User: The target is 2-oxo-4-hydroxy-4-carboxy-5-ureidoimidazoline decarboxylase from Arachis hypogaea.

Target sequence: MIDTSPFSSLDHATSFARQLWFKESCIQSWLDAFSGQSHVYRAISHAPGSMMREMLQWDRKYRAKFGFEFRTSTETWCSQEILDEVKSRYENTLVVELDIAAWEEFKLIAHGLERLWDSKKDSDFVLFI

Starting nanobody, numbered sequentially along the chain: QVQLAETGGGLVQPGGARTLSCAASESIFIGSPFGWYRQAPGKPRELVAEISSFGVTGYGDSLKGRFTISRDNAANTVNLQMNNLAPEDTALYYCNALKRGSGPTENYWGQGTQVTVSS

Backbone model:
Amino acid sequence: MIDTSPFSSLDHATSFARQLWFKESCIQSWLDAFSGQSHVYRAISHAPGSMMREMLQWDRKYRAKFGFEFRTSTETWCSQEILDEVKSRYENTLVVELDIAAWEEFKLIAHGLERLWDSKKDSDFVLFI
Amino acid sequence: QVQLAETGGGLVQPGGARTLSCAASESIFIGSPFGWYRQAPGKPRELVAEISSFGVTGYGDSLKGRFTISRDNAANTVNLQMNNLAPEDTALYYCNALKRGSGPTENYWGQGTQVTVSS
């Protein structure tokens, strides 16, 4: 039995969102979602000056190669970890990197659903997606 | 159990055509890019074609135009249409998926299906 509105659990809401994101979205919807600020900037204010310059260089290279901003679901990385991840993912083909970025963005969506669900636990509000 | 299952290999005459199919479980298929690779005896494995979840494709050098990769979301399959086959296309063809979810990226490979272009 599928309950699509209202959702009976966070798991049902997450599964519904996954279906929409991966099997029903068009590529333009993903590119629109990726149009926000590069996630390289999450750690750049804590980087030494030379590392900051390198991070900006790799951010530009990434954007030039793939045509979208770098996306990561990991919010706790230090500057070196972000730099290493950008360098590593730069080696991917567009085909591979597009799906990786889509998964990273979906993880953020799922985390957002979790936060909404927790904030609604003590109320009668119905969550619609 | 086998996580990726290739079918469609066999013997084909030069100039002929063949379609390879890779079946995957839903858990591997959703959100994963797929690739077809091939390896001829004594040669390194090489990329033939790859496809993203949205159908963005890439091809190995000189294979575009003869080979077409496609993806069927309803059947959880990835297909490789090969046209105008020549003896140099003789190889073991492998399906590959890069599964990414809540954990680290995992590489999945099929057992391979043999395509032999004879004569």

All structures and binding effects here are computed predictions, not laboratory measurements.

How does G31F+G101F compare with the starting design in affinity for the target?

Advisor: It is predicted to fall far short. The backbones of binder G31 in CDR1 and G101 in CDR3 hydrogen-bond to target W103 and K107, respectively. With phenylalanine at both positions, no reliable bound structure emerges. The rings may lack room, or the loops may need glycine's flexibility, but neither mutation can be blamed individually.

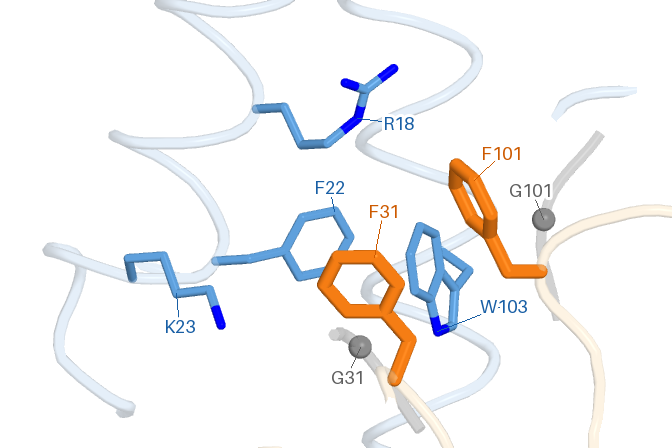
G31F+G101F with old side chains in gray, new ones in orange, and target R18, F22, K23 and W103 in blue. Only one of the repeated predictions is pictured each time, with dashes for its possible hydrogen bonds; the text goes by what most predictions agree on, which may be fewer bonds.

User: Would R100F likely compromise the binder's hold on the target?

Advisor: Unlikely; the hold is predicted to tighten. In CDR3, R100 rests against target I100 and W103, makes a backbone hydrogen bond to W103 and forms a salt bridge with E104, but also sits near the positive K107. F100 gives up those polar bonds and lies against target D99, I100 and W103.

Elsewhere, binder I30 gains contact with target K23, while losses include binder E26's salt bridge to K23 and G101's bond to K107. Aromatic packing and relief from charge repulsion probably outweigh these. R100F is carried forward.

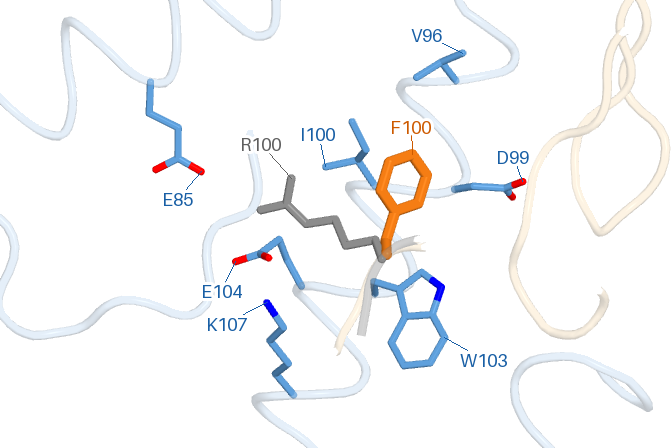
R100F with target D99, I100, W103, E104 and K107.

User: Is P33I+I51L worth synthesizing if my goal is tighter binding?

Advisor: No, it is predicted to bind far worse. Binder P33 in CDR1 sits against target V96 and D99, whereas I51 in CDR2 only grazes target V95. The variant cannot be placed with confidence. Proline's compact, rigid ring may shape CDR1 for this helix, though I51L could also contribute.

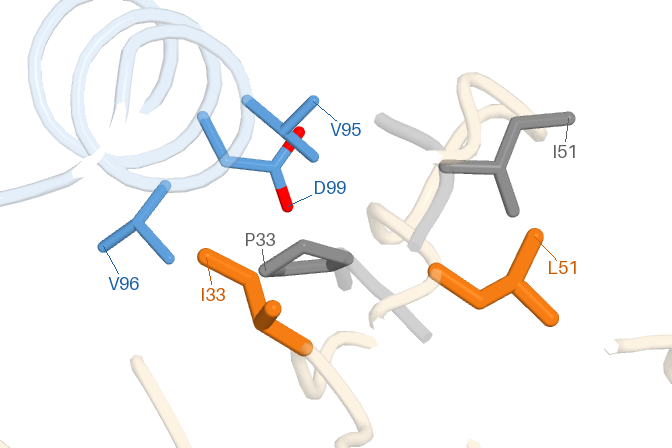
P33I+I51L with target V95, V96 and D99.

User: Is S32W worth pursuing for binding?

Advisor: No, predicted binding is worse. S32 in CDR1 hardly reaches target D99. W32 leans on target W103, while binder I30 gains a backbone hydrogen bond to target R18 and binder F54 touches target C26. These added contacts do not explain the decline, although the bulky ring might strain the loop.

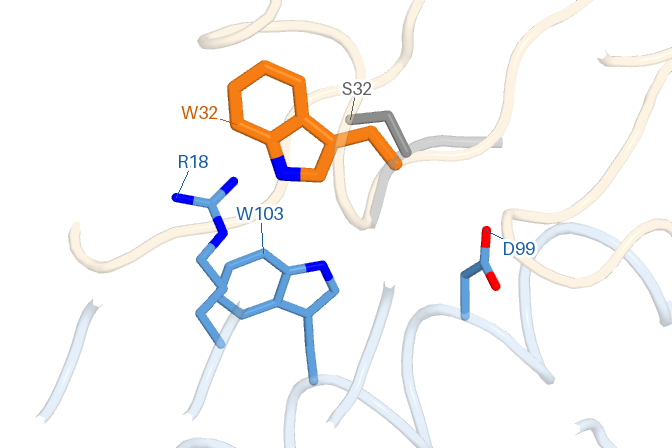
S32W with target R18, D99 and W103.

User: Would P33W+F54Y hurt how this binder sticks to the target?

Advisor: Yes, it is predicted to hurt badly. Binder P33 contacts target V96 and D99, and F54 in CDR2 nestles against the hydrophobic target residues I27, W30 and L98. The variant has no dependable bound structure. Tryptophan may overfill the proline's space, or tyrosine's hydroxyl may fit poorly; this trial cannot separate them.

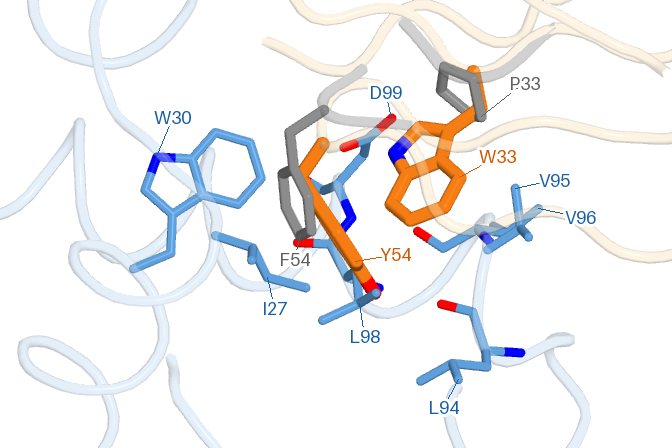
P33W+F54Y laid onto the earlier design's pose, with target I27, W30, V96, L98 and D99.

User: Is binding preserved, improved or reduced following V56L?

Advisor: Preserved, in the prediction. V56 in CDR2 touches target L98, and the longer leucine also reaches L94 and V95. It suits this nonpolar surface, but the extra contact brings no clear benefit, so the binder keeps V56.

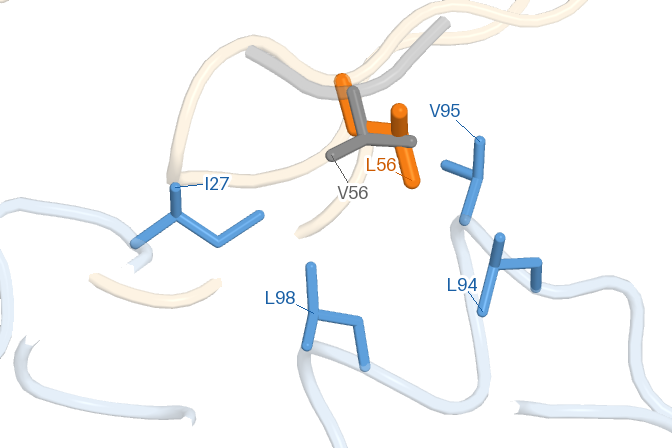
V56L with target L94, V95 and L98.

User: How does S32N+F54L compare in affinity with the best design so far?

Advisor: It is predicted to outperform that design. Where binder S32 only brushed target D99, N32 hydrogen-bonds to target W103. Binder L54 keeps phenylalanine's contacts with target I27 and W30 and trades L98 for C26. Target K23 regains its salt bridge with binder E26 but loses hydrogen bonds to framework N73 and N76.

The new polar bond or leucine's fit could account for the gain. Both mutations are carried forward, joining R100F.

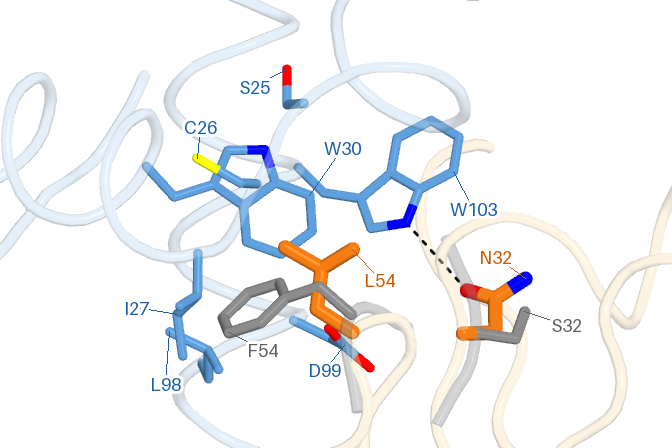
S32N+F54L with target C26, I27, W30, L98, D99 and W103.

User: Would P33K+G58Y likely compromise the hold on the target?

Advisor: Yes, the prediction is a severely weakened hold. Binder P33 lies against target V96 and D99, and G58 in CDR2 skims target V95. With the larger residues, no credible complex is found, even though lysine could in principle pair with D99. Every variant replacing P33 has fared this way, which suggests the proline matters, but each carries another mutation.

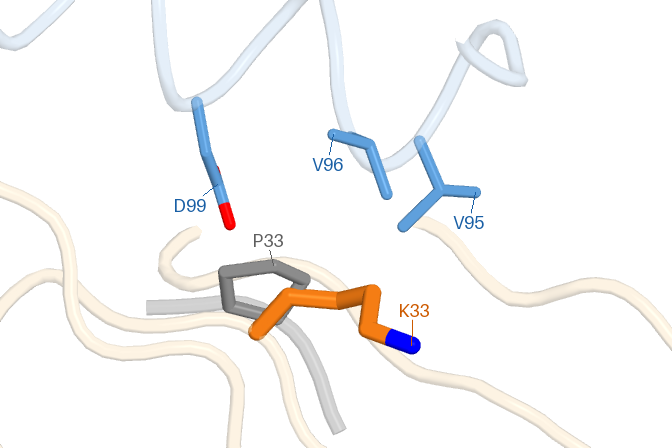
P33K with target V95, V96 and D99.

User: Is N32F+V56K worth synthesizing for tighter binding?

Advisor: No, it is expected to bind much worse. Binder F32 rests on target W103 but cannot make asparagine's hydrogen bond. Binder K56 only brushes target L94, V95 and L98, where valine sat against both leucines. Binder E26 loses its salt bridge to target K23, although G101 recovers its bond to K107.

An aromatic at 32 may be unfavorable, as with S32W, and a charge at 56 probably suits the nonpolar patch poorly. Their shares are unresolved.

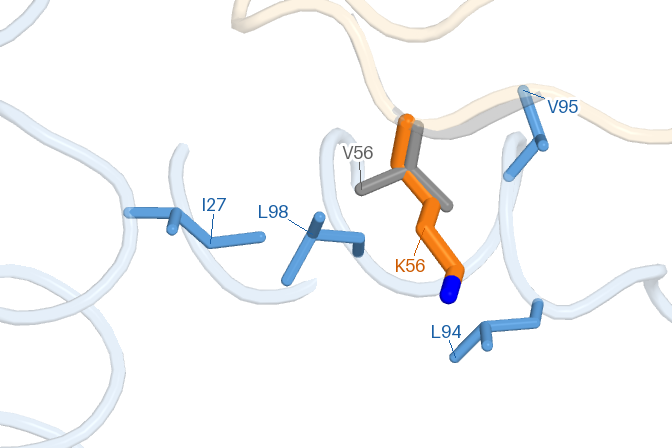
V56K with target I27, L94, V95 and L98.

User: Is S53A worth pursuing for binding?

Advisor: Not for binding, which is predicted to stay about the same. S53 in CDR2 hydrogen-bonds to target D99 through both backbone and side chain. Alanine keeps the backbone bond, and binder V56 picks up contact with target I27. The hydroxyl seems dispensable, but S53 stays.

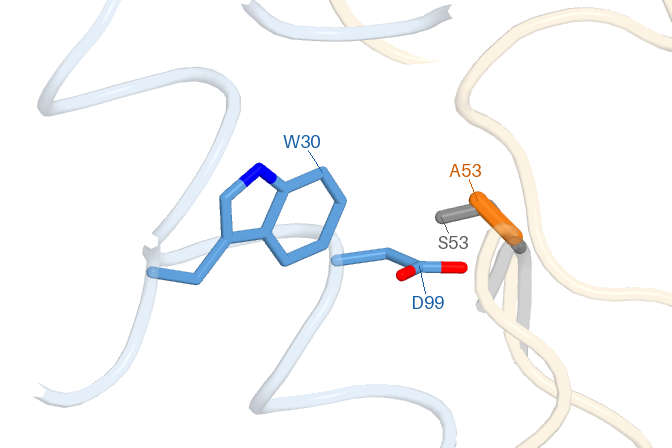
S53A with target W30 and D99.

User: Would F100R hurt how this binder sticks to the target?

Advisor: Yes, the predicted harm is large. Restoring the binder's arginine keeps contact with target I100 and W103, drops D99 and makes salt bridges with E85 and E104. It also puts a positive charge near target R89 and K107. The salt bridges apparently cannot make up for that repulsion and the lost ring, so F100 stays.

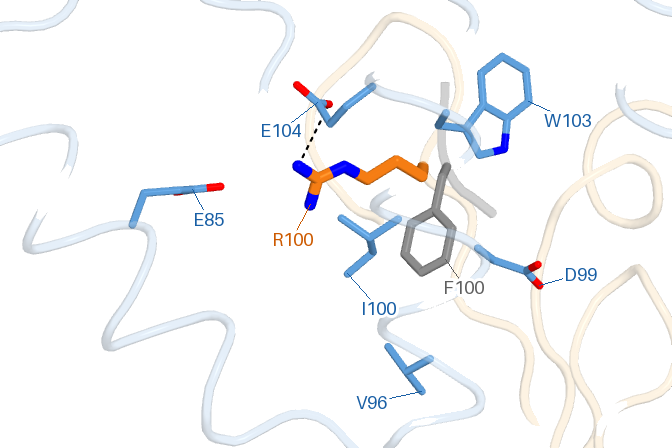
F100R with target E85, D99, I100, W103 and E104.

User: Is binding preserved, improved or reduced following I30D?

Advisor: It is predicted to be preserved. I30 in CDR1 leans on target K23, and aspartate keeps that contact while adding a salt bridge. The cost of stripping water from the charges may cancel the gain, and binder E26 already pairs with this lysine. I30 is retained.

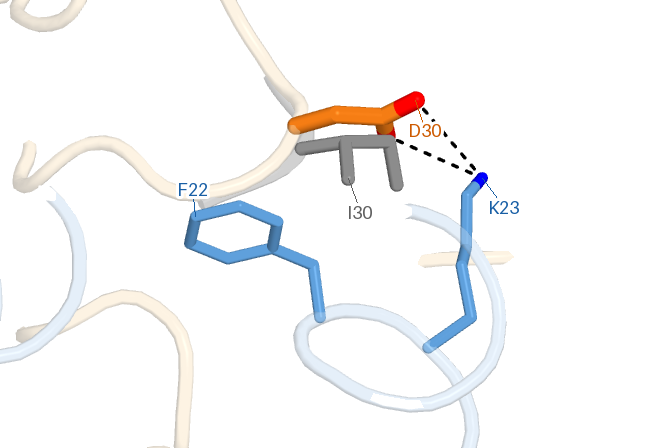
I30D with target F22 and K23.

User: How does G101I compare in affinity with the best design so far?

Advisor: Its predicted affinity falls far short. Binder G101 lightly touches target W103 and K107, and isoleucine only grazes K107. So small a contact change hardly explains the drop. CDR3 may need a backbone shape that glycine adopts easily, which would also fit G31F+G101F.

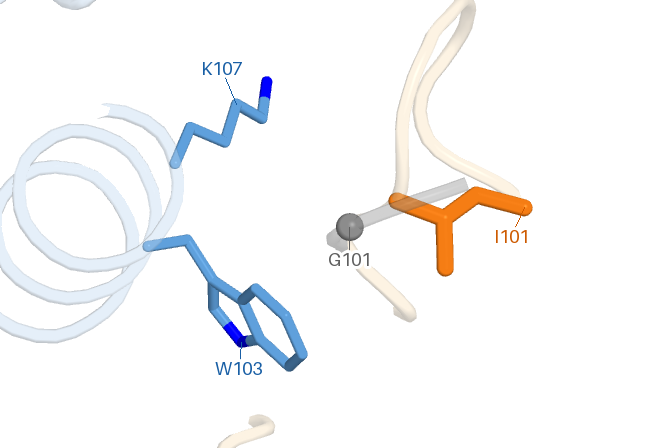
G101I with target W103 and K107.

User: Would S53K likely compromise the hold on the target?

Advisor: Yes, the hold is expected to weaken greatly. Binder S53 hydrogen-bonds to target D99, but with lysine no trustworthy bound structure remains, despite the complementary charge. Since alanine is tolerated, the lost hydroxyl is an unlikely cause. The long, charged side chain probably cannot be accommodated.

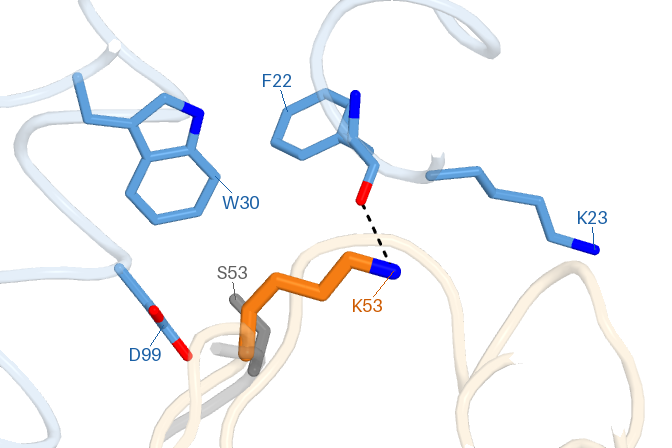
S53K with target F22, K23, W30 and D99.

User: Is E50N+V56Q worth synthesizing for tighter binding?

Advisor: No, modelled binding is worse. E50 in CDR2 hydrogen-bonds to T93 in a target loop and lies against both T93 and V95. Asparagine keeps the bond and the V95 contact but no longer packs against T93. Binder Q56 keeps target L98 and loses L94. Thinner packing is a plausible cause, from either position or both.

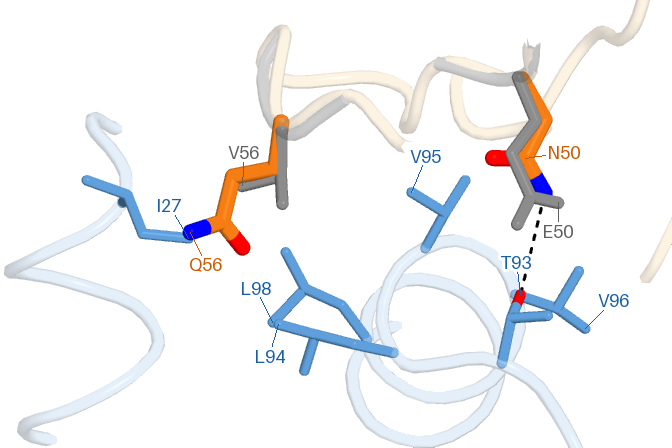
E50N+V56Q with target T93, L94, V95 and L98.

User: Is G31Y+S53N worth pursuing for binding?

Advisor: No, it is predicted to bind worse. Binder Y31 spreads over target R18, F22, K23 and W103 but loses glycine's backbone bond to W103. Binder N53 keeps its backbone bond to target D99, swaps the side-chain bond for one to the backbone of target F22, and touches W30.

Meanwhile, binder N32 loses its bond to target W103 and binder S52 leaves target V95. One or both larger residues seem to gain contacts by disturbing their neighbors.

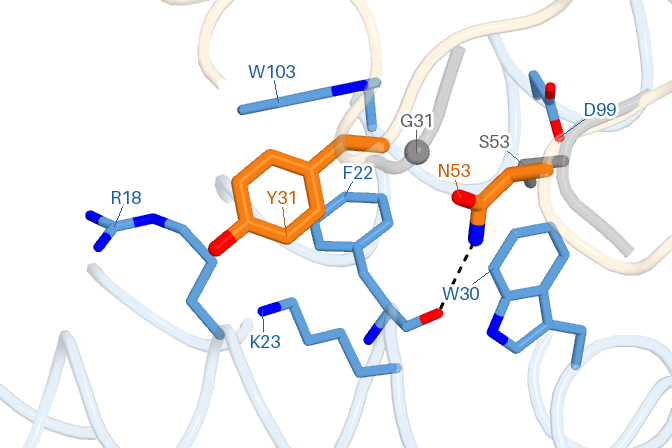
G31Y+S53N with target R18, F22, K23, W30, D99 and W103.

User: Would L54K hurt how this binder sticks to the target?

Advisor: No, it is predicted to help. Binder L54 sits against target C26, I27 and W30. Lysine lets go of C26, stays against I27 and W30, and hydrogen-bonds to the backbone of target F22 and S25. Its hydrocarbon stem probably does leucine's packing job while its amino tip reaches the backbone carbonyls. L54K is carried forward.

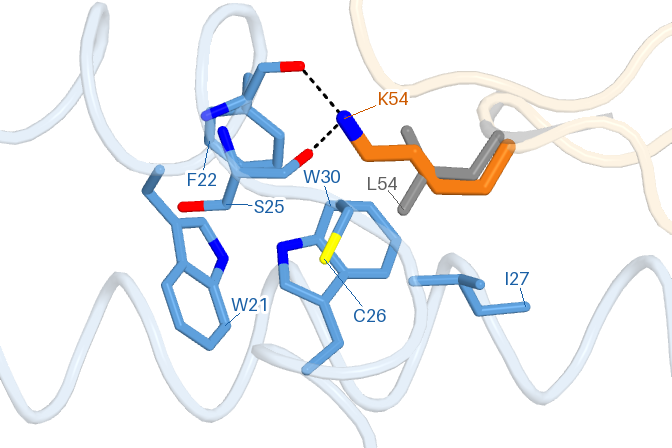
L54K with target F22, S25, C26, I27 and W30.

User: Is binding preserved, improved or reduced following I51V+T57I?

Advisor: Preserved, according to the prediction. Both CDR2 positions make only glancing contact with target V95 before and after, so their side chains probably contribute little. Neither mutation is kept.

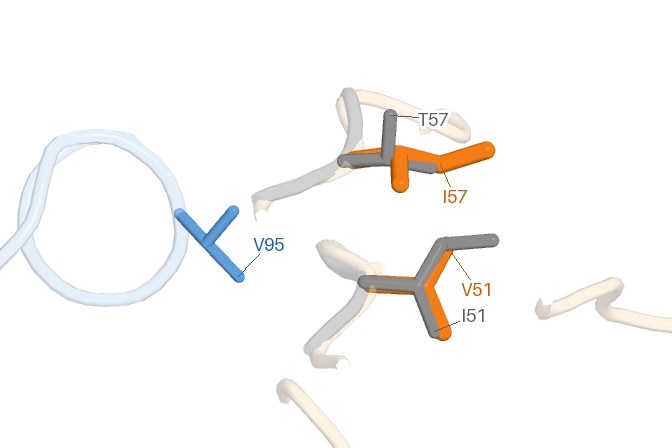
I51V+T57I with target V95.

User: Which design is best overall, and what does this target want from a binder?

Advisor: The best design differs from the start by S32N+F54K+R100F. It is predicted to bind far better, and its interface is modelled with confidence.

Final sequence: QVQLAETGGGLVQPGGARTLSCAASESIFIGNPFGWYRQAPGKPRELVAEISSKGVTGYGDSLKGRFTISRDNAANTVNLQMNNLAPEDTALYYCNALKFGSGPTENYWGQGTQVTVSS

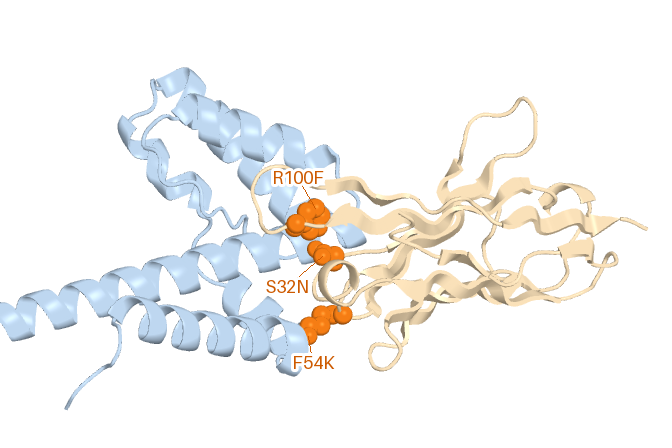
The final complex, with the target in pale blue, the binder in pale orange and side chains that differ from the start as orange spheres.

The predictions favor an uncharged aromatic at binder position 100, against target I100 and W103. At 54, they favor lysine, which combines packing against target I27 and W30 with hydrogen bonds to the target backbone. At 32, they lean toward asparagine bonding to target W103, though that gain is shared with F54L.

Along the target helix spanning L94 to W103, they support a small residue at binder 53 beside target D99, and valine or leucine at 56 against target L94 and L98. Binder G101 is best left alone. So, less certainly, are G31, P33 and E50, which were changed only in combinations. Binder S52 and L98 complete the packing, against target V95 and V96 respectively, and binder E26 pairs with target K23.

The predictions disfavor arginine at binder 100, lysine at 53, bulk at 101 and large aromatics at 32, and probably polar residues at 56. On this surface, an extra contact or salt bridge alone is no assurance of better predicted binding.